Interviewer: The target is a DUF6973 domain-containing protein from Streptomyces.

Target sequence: MWHEAVACAKYFYVCLDVAADSVWAAKQAKKTYSNSNKQNAYRHRIWQAIMTWHFGSKIAKAFGDAHEKKHKKSKKKSQREDSRVDFINNKVGRSIGSKITAWTMWGAKDAACKRCKKALKNGKLAMRR

Starting minibinder: MDLLDFLERFAEEILEKGREARRRSGGDDEATLRLFLSSMSPDERRRFERFMSLVEDLMDDDQ

Structure prediction before any mutation:
């Protein structure tokens, strides 16, 4: 935990942008879906997509994996299943984000939202059972 | 609800401060962090720390 705070301080601009992207993703998902399972799937997808476009898939994967590993080792089955679903959604989000060719953050966010919504309609987004 | 709107506005402010610090430092990460922190009052720093904690909780809760 302390070492993660020091790493964040050393790569400061990544942490600020990651935090801003997290808030953005949460707000967009709430605007787009009323269903909590769809919100969760969409939030993780667009979050990972924008981070991949912005920083590359390695950094996006590192933040996604660190978050989900916390729940993967939980003794509660529901938390382990949530983590498994989130890993799947994060992976699809990174795939979508790697194909975004926008020149601006606004354009990238727009593309991430549209493509992740299309993927949800096509059943490519995992949802909690 | 009001929390996400608040966090969004605060994130925009924090990003602007970060960009300003990066411009002044010439891009050096350590200098950028120092300039960023020095630009904030004690109250602003307390709110920034709370913001980072709440953002981490957003990812944990999966809303």
């Amino acid at each position: 935990m302390w070492h993660e705070a020091v790493a964040c301080a050393k790569y400061f601009y990544v942490c600020l942008d990651v935090a801003a992207d997290s808030v953005w993703a949460a707000k967009q998902a709430k605007k787009t879906y009323s269903n909590s399972n769809k919100q969760n799937a969409y939030r993780h997808r667009i979050w990972q997509a924008i981070m991949t476009w912005h920083f590359g898939s390695k950094i996006a994967k590192a933040f996604g994996d660190a978050h989900e590993k916390k729940h993967k080792k939980s003794k509660k089955k529901s938390q382990r299943e949530d983590s498994r679903v989130d890993f799947i959604n994060n992976k699809v989000g990174r795939s979508i984000g790697s194909k975004i060719t926008a020149w601006t953050m606004w354009g990238a966010k727009d593309a991430a939202c549209k493509r992740c919504k299309k993927a949800l309609k096509n059943g490519k987004l995992a949802m909690r059972r | 609800m009001d929390l996400l709107d608040f966090l969004e506005r605060f994130a925009e402010e924090i990003l602007e401060k970060g960009r300003e610090a990066r411009r002044r430092s010439g891009g050096d990460d350590e200098a950028t962090l120092r300039l960023f922190l020095s630009s904030m009052s004690p109250d602003e720093r307390r709110r920034f720390e709370r913001f980072m904690s709440l953002v981490e909780d957003l990812m944990d809760d999966d809303q």

Designer: All structures and outcomes here are computed predictions, with no experimental check behind them.

Interviewer: The first candidate is L33F, in the binder's second helix, where the leucine packs against target F12. What happens?

Designer: Predicted binding is about the same, so the parent stays. The phenylalanine also meets F12, and binder D61 gains a salt bridge to target R43, but neither brings a net advantage.

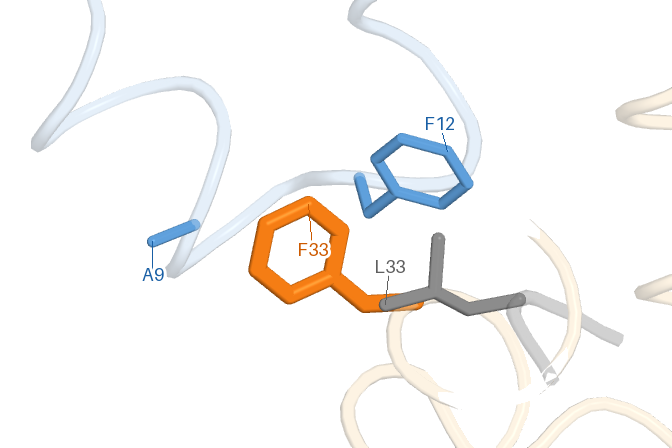
L33F beside target A9 and F12, with the old side chain gray, the new one orange and target residues blue. These views use one predicted model apiece and draw its polar contacts as dashes; the discussion ignores those that don't recur across predictions.

Interviewer: What about M1D? The binder's first residue has no consistent contact with the target.

Designer: It performs much like the parent in silico and is not kept. The aspartate only grazes target K30, probably too loosely for the opposite charges to matter.

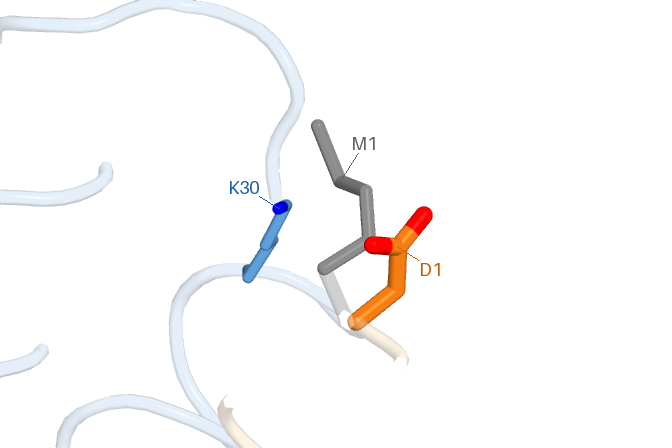
M1D near target K30.

Interviewer: In the second helix, binder F36 rests on target F12 and L16. How does F36Q fare?

Designer: It is predicted to bind far more weakly, and the model cannot place it with confidence. A polar amide is probably a poor replacement for a broad ring against these hydrophobic side chains.

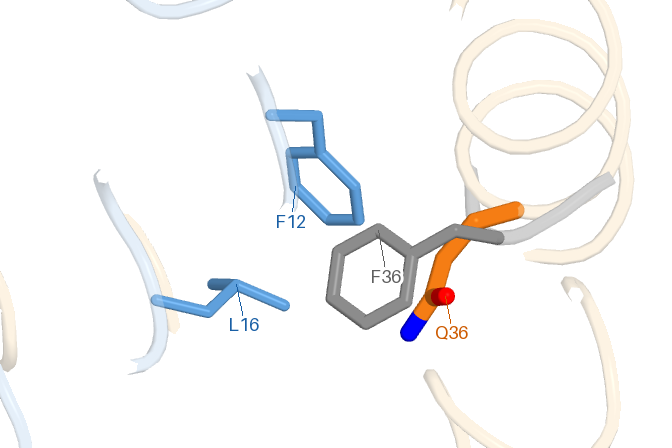
F36Q overlaid on the parent's pose, with target F12 and L16.

Interviewer: Binder D60, in the tail after the third helix, hydrogen-bonds to target H67. And D60G?

Designer: That substitution is predicted to impair binding, with no reliable pose emerging. Glycine cannot make a side-chain hydrogen bond, and it may also loosen the tail.

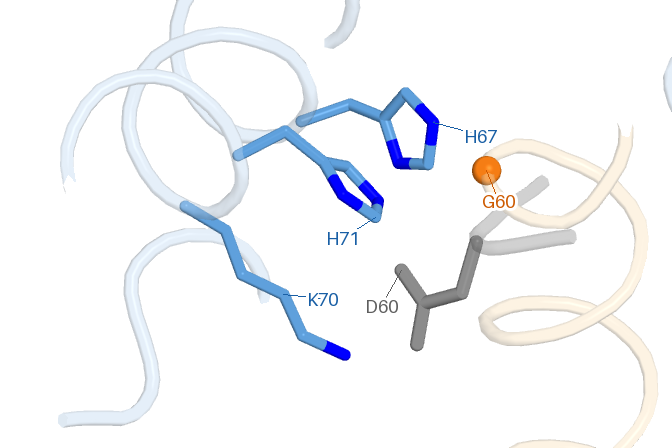
D60G with target H67, K70 and H71.

Interviewer: F51H changes a ring in the binder's third helix that lies against target A19 and V23. What follows?

Designer: The candidate underperforms badly in silico, and its placement is uncertain. Histidine is aromatic but smaller and more polar, and alanine and valine side chains offer its nitrogens no hydrogen-bond partner, which may explain the loss.

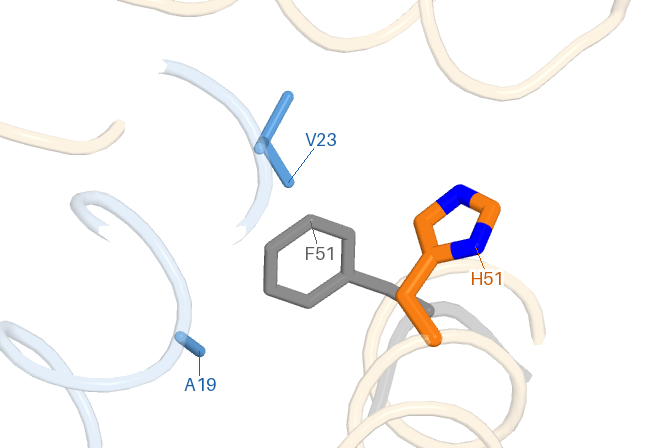
F51H superimposed on the parent's pose, beside target A19 and V23.

Interviewer: Next is D61Q, in the binder's tail. The parent's aspartate makes no steady contact there.

Designer: This one is predicted to bind more tightly and becomes the parent. The glutamine hydrogen-bonds to target S36 and N37 and packs against N40. Its longer reach, and an amide that both donates and accepts hydrogen bonds, probably suit this polar patch. Elsewhere, binder D2 gains a salt bridge to target K30.

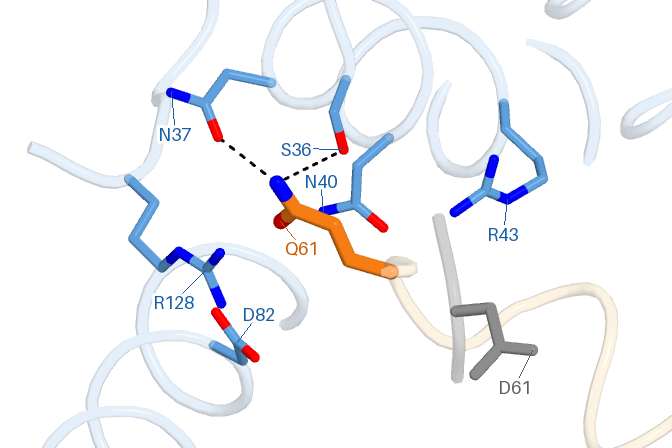
D61Q with the old binder laid onto the new pose, near target S36, N37, N40 and R43.

Interviewer: Binder M59, ending the third helix, nestles among target S22, R43, H44, W47 and H67, with backbone hydrogen bonds to R43 and H44. What does M59F do?

Designer: Predicted binding becomes much weaker, and no trustworthy pose is found. A flexible methionine can bend to fit among those residues, whereas a rigid ring probably fits less well.

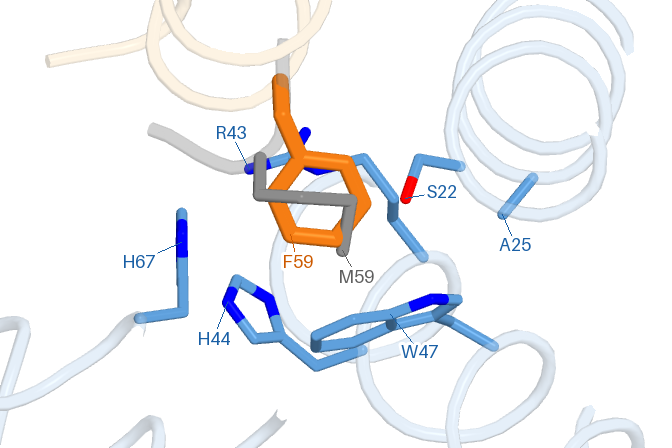
M59F among target S22, R43, H44, W47 and H67.

Interviewer: How about D2L, near the binder's N-terminus, where the aspartate pairs with target K30?

Designer: It underperforms the parent by a wide margin in silico, without a dependable pose. Leucine cannot form the salt bridge and puts a hydrophobic group at a probably exposed position, though that may not explain so large a drop.

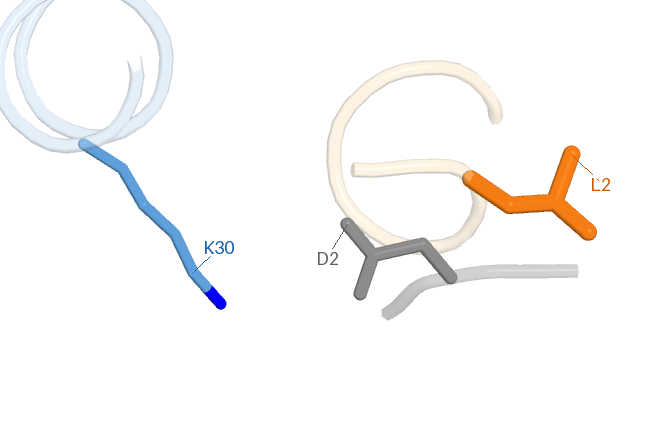
D2L beside target K30.

Interviewer: F36L returns to the binder ring that covers target F12 and L16. What is the result?

Designer: It is predicted to impair binding severely, and the model settles on no clear arrangement. Since both leucine and glutamine fall short, hydrophobicity alone seems insufficient. The ring's size and flat shape probably matter.

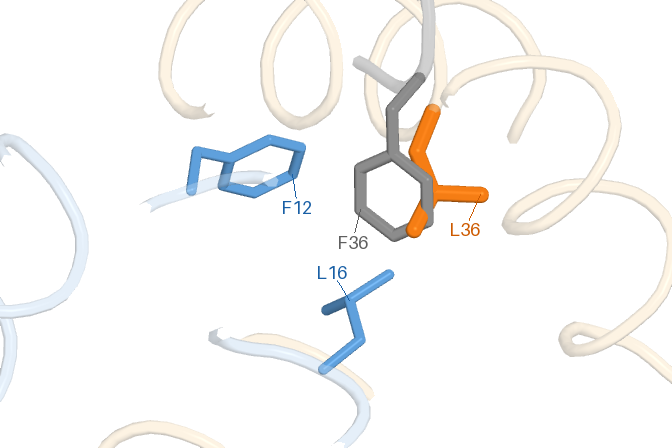
F36L placed on the parent's pose, with target F12 and L16.

Interviewer: Binder M52 reaches from the third helix to target A19. What comes of M52G?

Designer: Much weaker binding is predicted, and the pose is unresolved. Glycine removes the packing side chain and tends to destabilize helices, so either effect could be responsible.

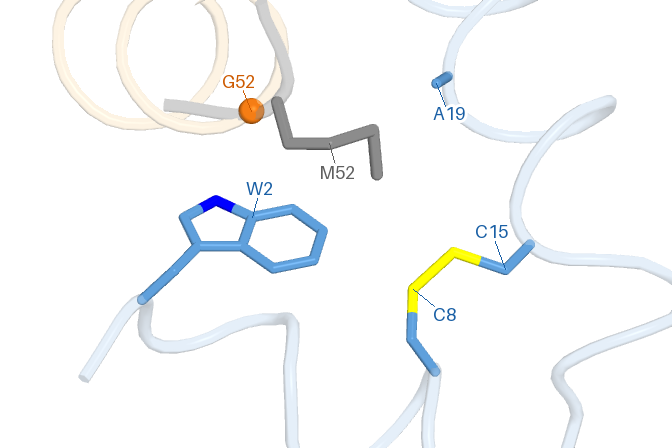
M52G overlaid on the parent's pose, near target W2, C15 and A19.

Interviewer: Now L33M, at the binder leucine that touches target F12?

Designer: It outperforms the parent in silico and is carried forward along with D61Q. Methionine still packs on F12, perhaps adapting to it better than leucine or phenylalanine, although the local contacts do not settle that. Binder E56 gains a hydrogen bond to the backbone of target H3. Binder D2 loses its salt bridge to target K30, so that pairing seems dispensable.

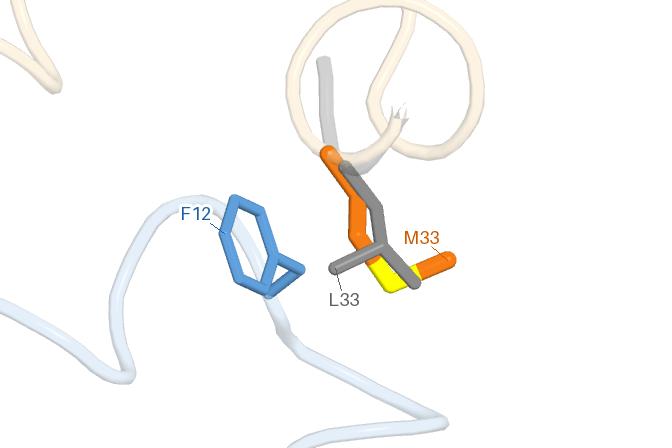
L33M against target F12.

Interviewer: D62Y alters a binder tail residue that only brushes target S36. How does it compare?

Designer: This candidate is predicted to bind more weakly. The binder adopts a different pose, with the tyrosine against target K58 and A62. The exposed ring may favor a competing patch instead of reinforcing the existing interface.

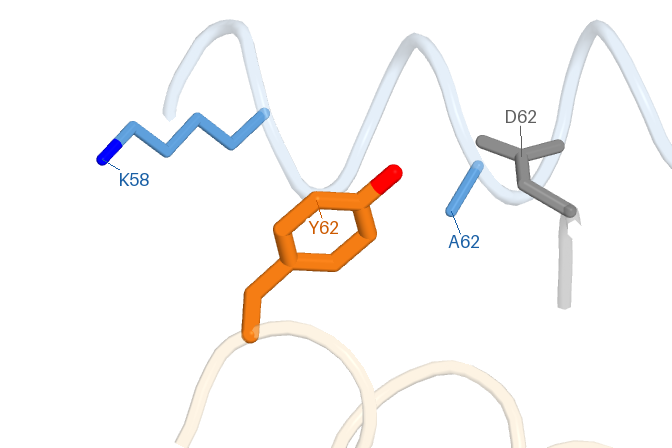
D62Y with the old binder laid onto the new pose, beside target K58 and A62.

Interviewer: In the first helix, binder G18 makes only glancing contact with target L16. What about G18V?

Designer: In silico it underperforms heavily, and its position on the target is unclear. Glycine may let this helix pack closely, leaving no room for a branched valine.

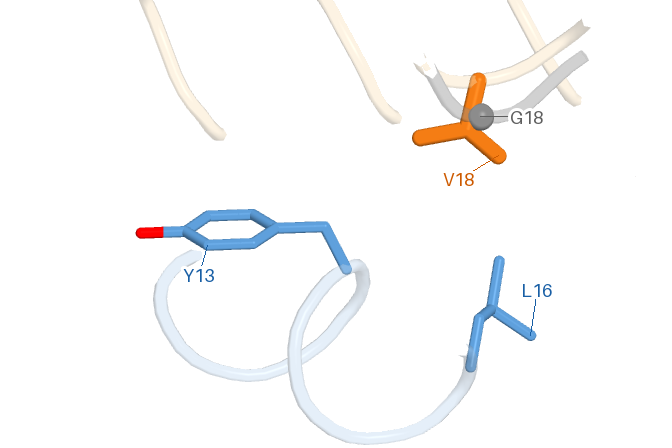
G18V near target Y13 and L16.

Interviewer: Binder L58, in the third helix, packs against target V23 and A26, and its backbone hydrogen-bonds to R43. And L58E?

Designer: The prediction is far weaker binding, with no convincing pose. Glutamate would press a charge against nonpolar side chains, probably shedding water without compensation.

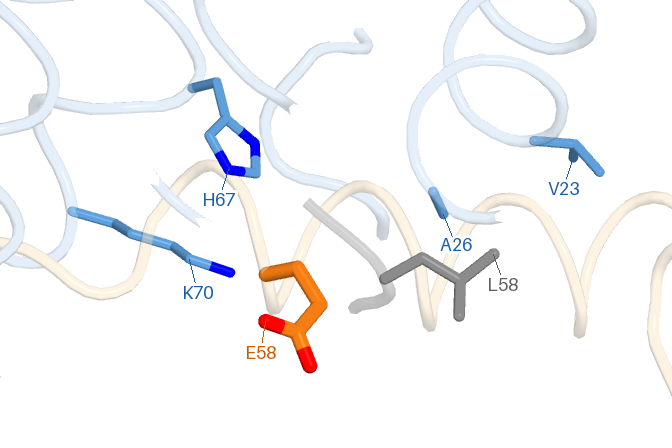
L58E superimposed on the parent's pose, with target V23, A26, H67 and K70.

Interviewer: M59F comes up again, now alongside L33M. The binder's methionine still sits among target S22, R43, H44, W47 and H67, its backbone bonded to H44. What happens here?

Designer: It underperforms in silico, though by less than before. The ring reaches the same residues, but the backbone bond to H44 disappears. So do the backbone bond from binder L58 to target R43 and the packing of binder E56 on target H3. The bulkier ring seems to nudge the helix end out of place.

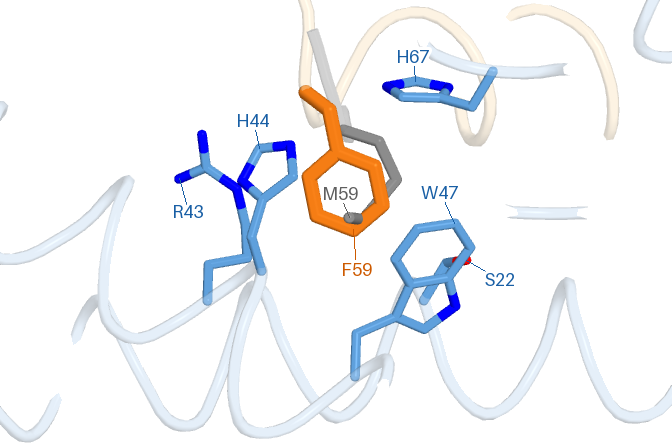
M59F surrounded by target S22, R43, H44, W47 and H67.

Interviewer: V55A shortens a side chain in the binder's third helix that packs on target A19. How does that go?

Designer: It is predicted to bind far more tightly and becomes the parent. Alanine keeps the A19 contact, and its backbone hydrogen-bonds to target S22. Being smaller and more favorable in helices than valine, it may let the binder seat more closely.

Other contacts shift too. Binder L15 and R19 now pack on target Y13, while binder D29 moves from Y13 to K10. Binder M52 loses target W2, and binder E56 loses its bond to the backbone of target H3.

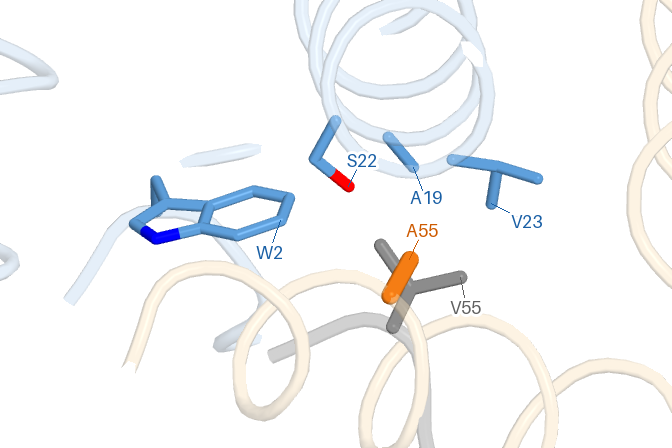
V55A with target W2, A19, S22 and V23.

Interviewer: Binder D29, in the second helix, packs on target K10 and Y11 and hydrogen-bonds to the backbone of F12. What does D29S give?

Designer: Predicted binding is essentially unchanged, and the parent stays. Serine hydrogen-bonds to the backbone of target A9, K10 and F12, apparently offsetting the lost packing, so a negative charge seems unnecessary. Meanwhile, binder Q61 gains contact with target R128, and binder E56 stops packing on target H67.

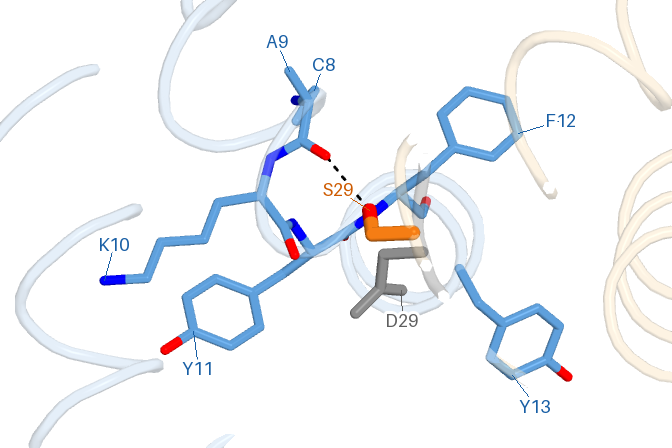
D29S beside target A9, K10, Y11 and F12.

Interviewer: Which design comes out best overall?

Designer: L33M/V55A/D61Q, which far outperforms the starting binder in silico and has a confidently predicted interface.

Final sequence: MDLLDFLERFAEEILEKGREARRRSGGDDEATMRLFLSSMSPDERRRFERFMSLAEDLMDQDQ

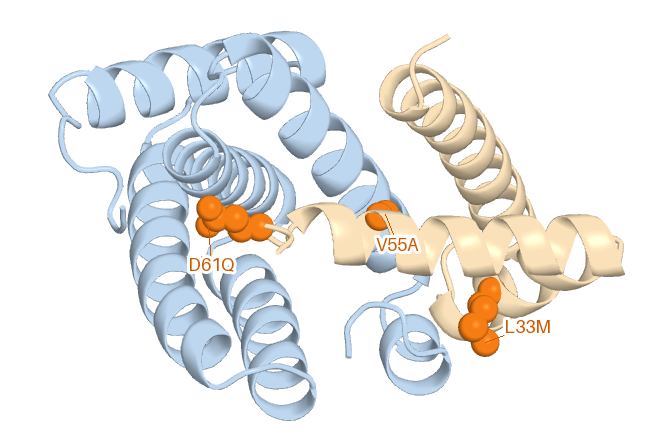
The final complex, with the target pale blue, the binder pale orange and side chains that differ from the start as orange spheres.

Interviewer: So what does this target want from a binder?

Designer: The predictions favor a closely fitted hydrophobic face over target F12, L16, A19, V23 and A26. On the binder, that means phenylalanine at 36 and 51, methionine at 33 and 52, and leucine at 58, with small residues where space seems tight: glycine at 18 and alanine at 55. Binder M59 supplies a flexible fit beside target W47 and H67.

Polar contacts border that face. Binder Q61 meets target S36 and N37, binder D60 meets target H67, and either aspartate or serine at binder position 29 can engage the target's backbone. Binder D5 and E8 pair with target K27, and the first helix adds hydrophobic packing through L4, L7, A11, I14 and L15, though none of these positions is varied here.

The predictions argue against polar or charged groups on the hydrophobic face, a smaller side chain at binder position 36, glycine at 52 or 60, extra bulk at 18 or 59, and replacing the binder's D2 or D62 with large hydrophobic residues.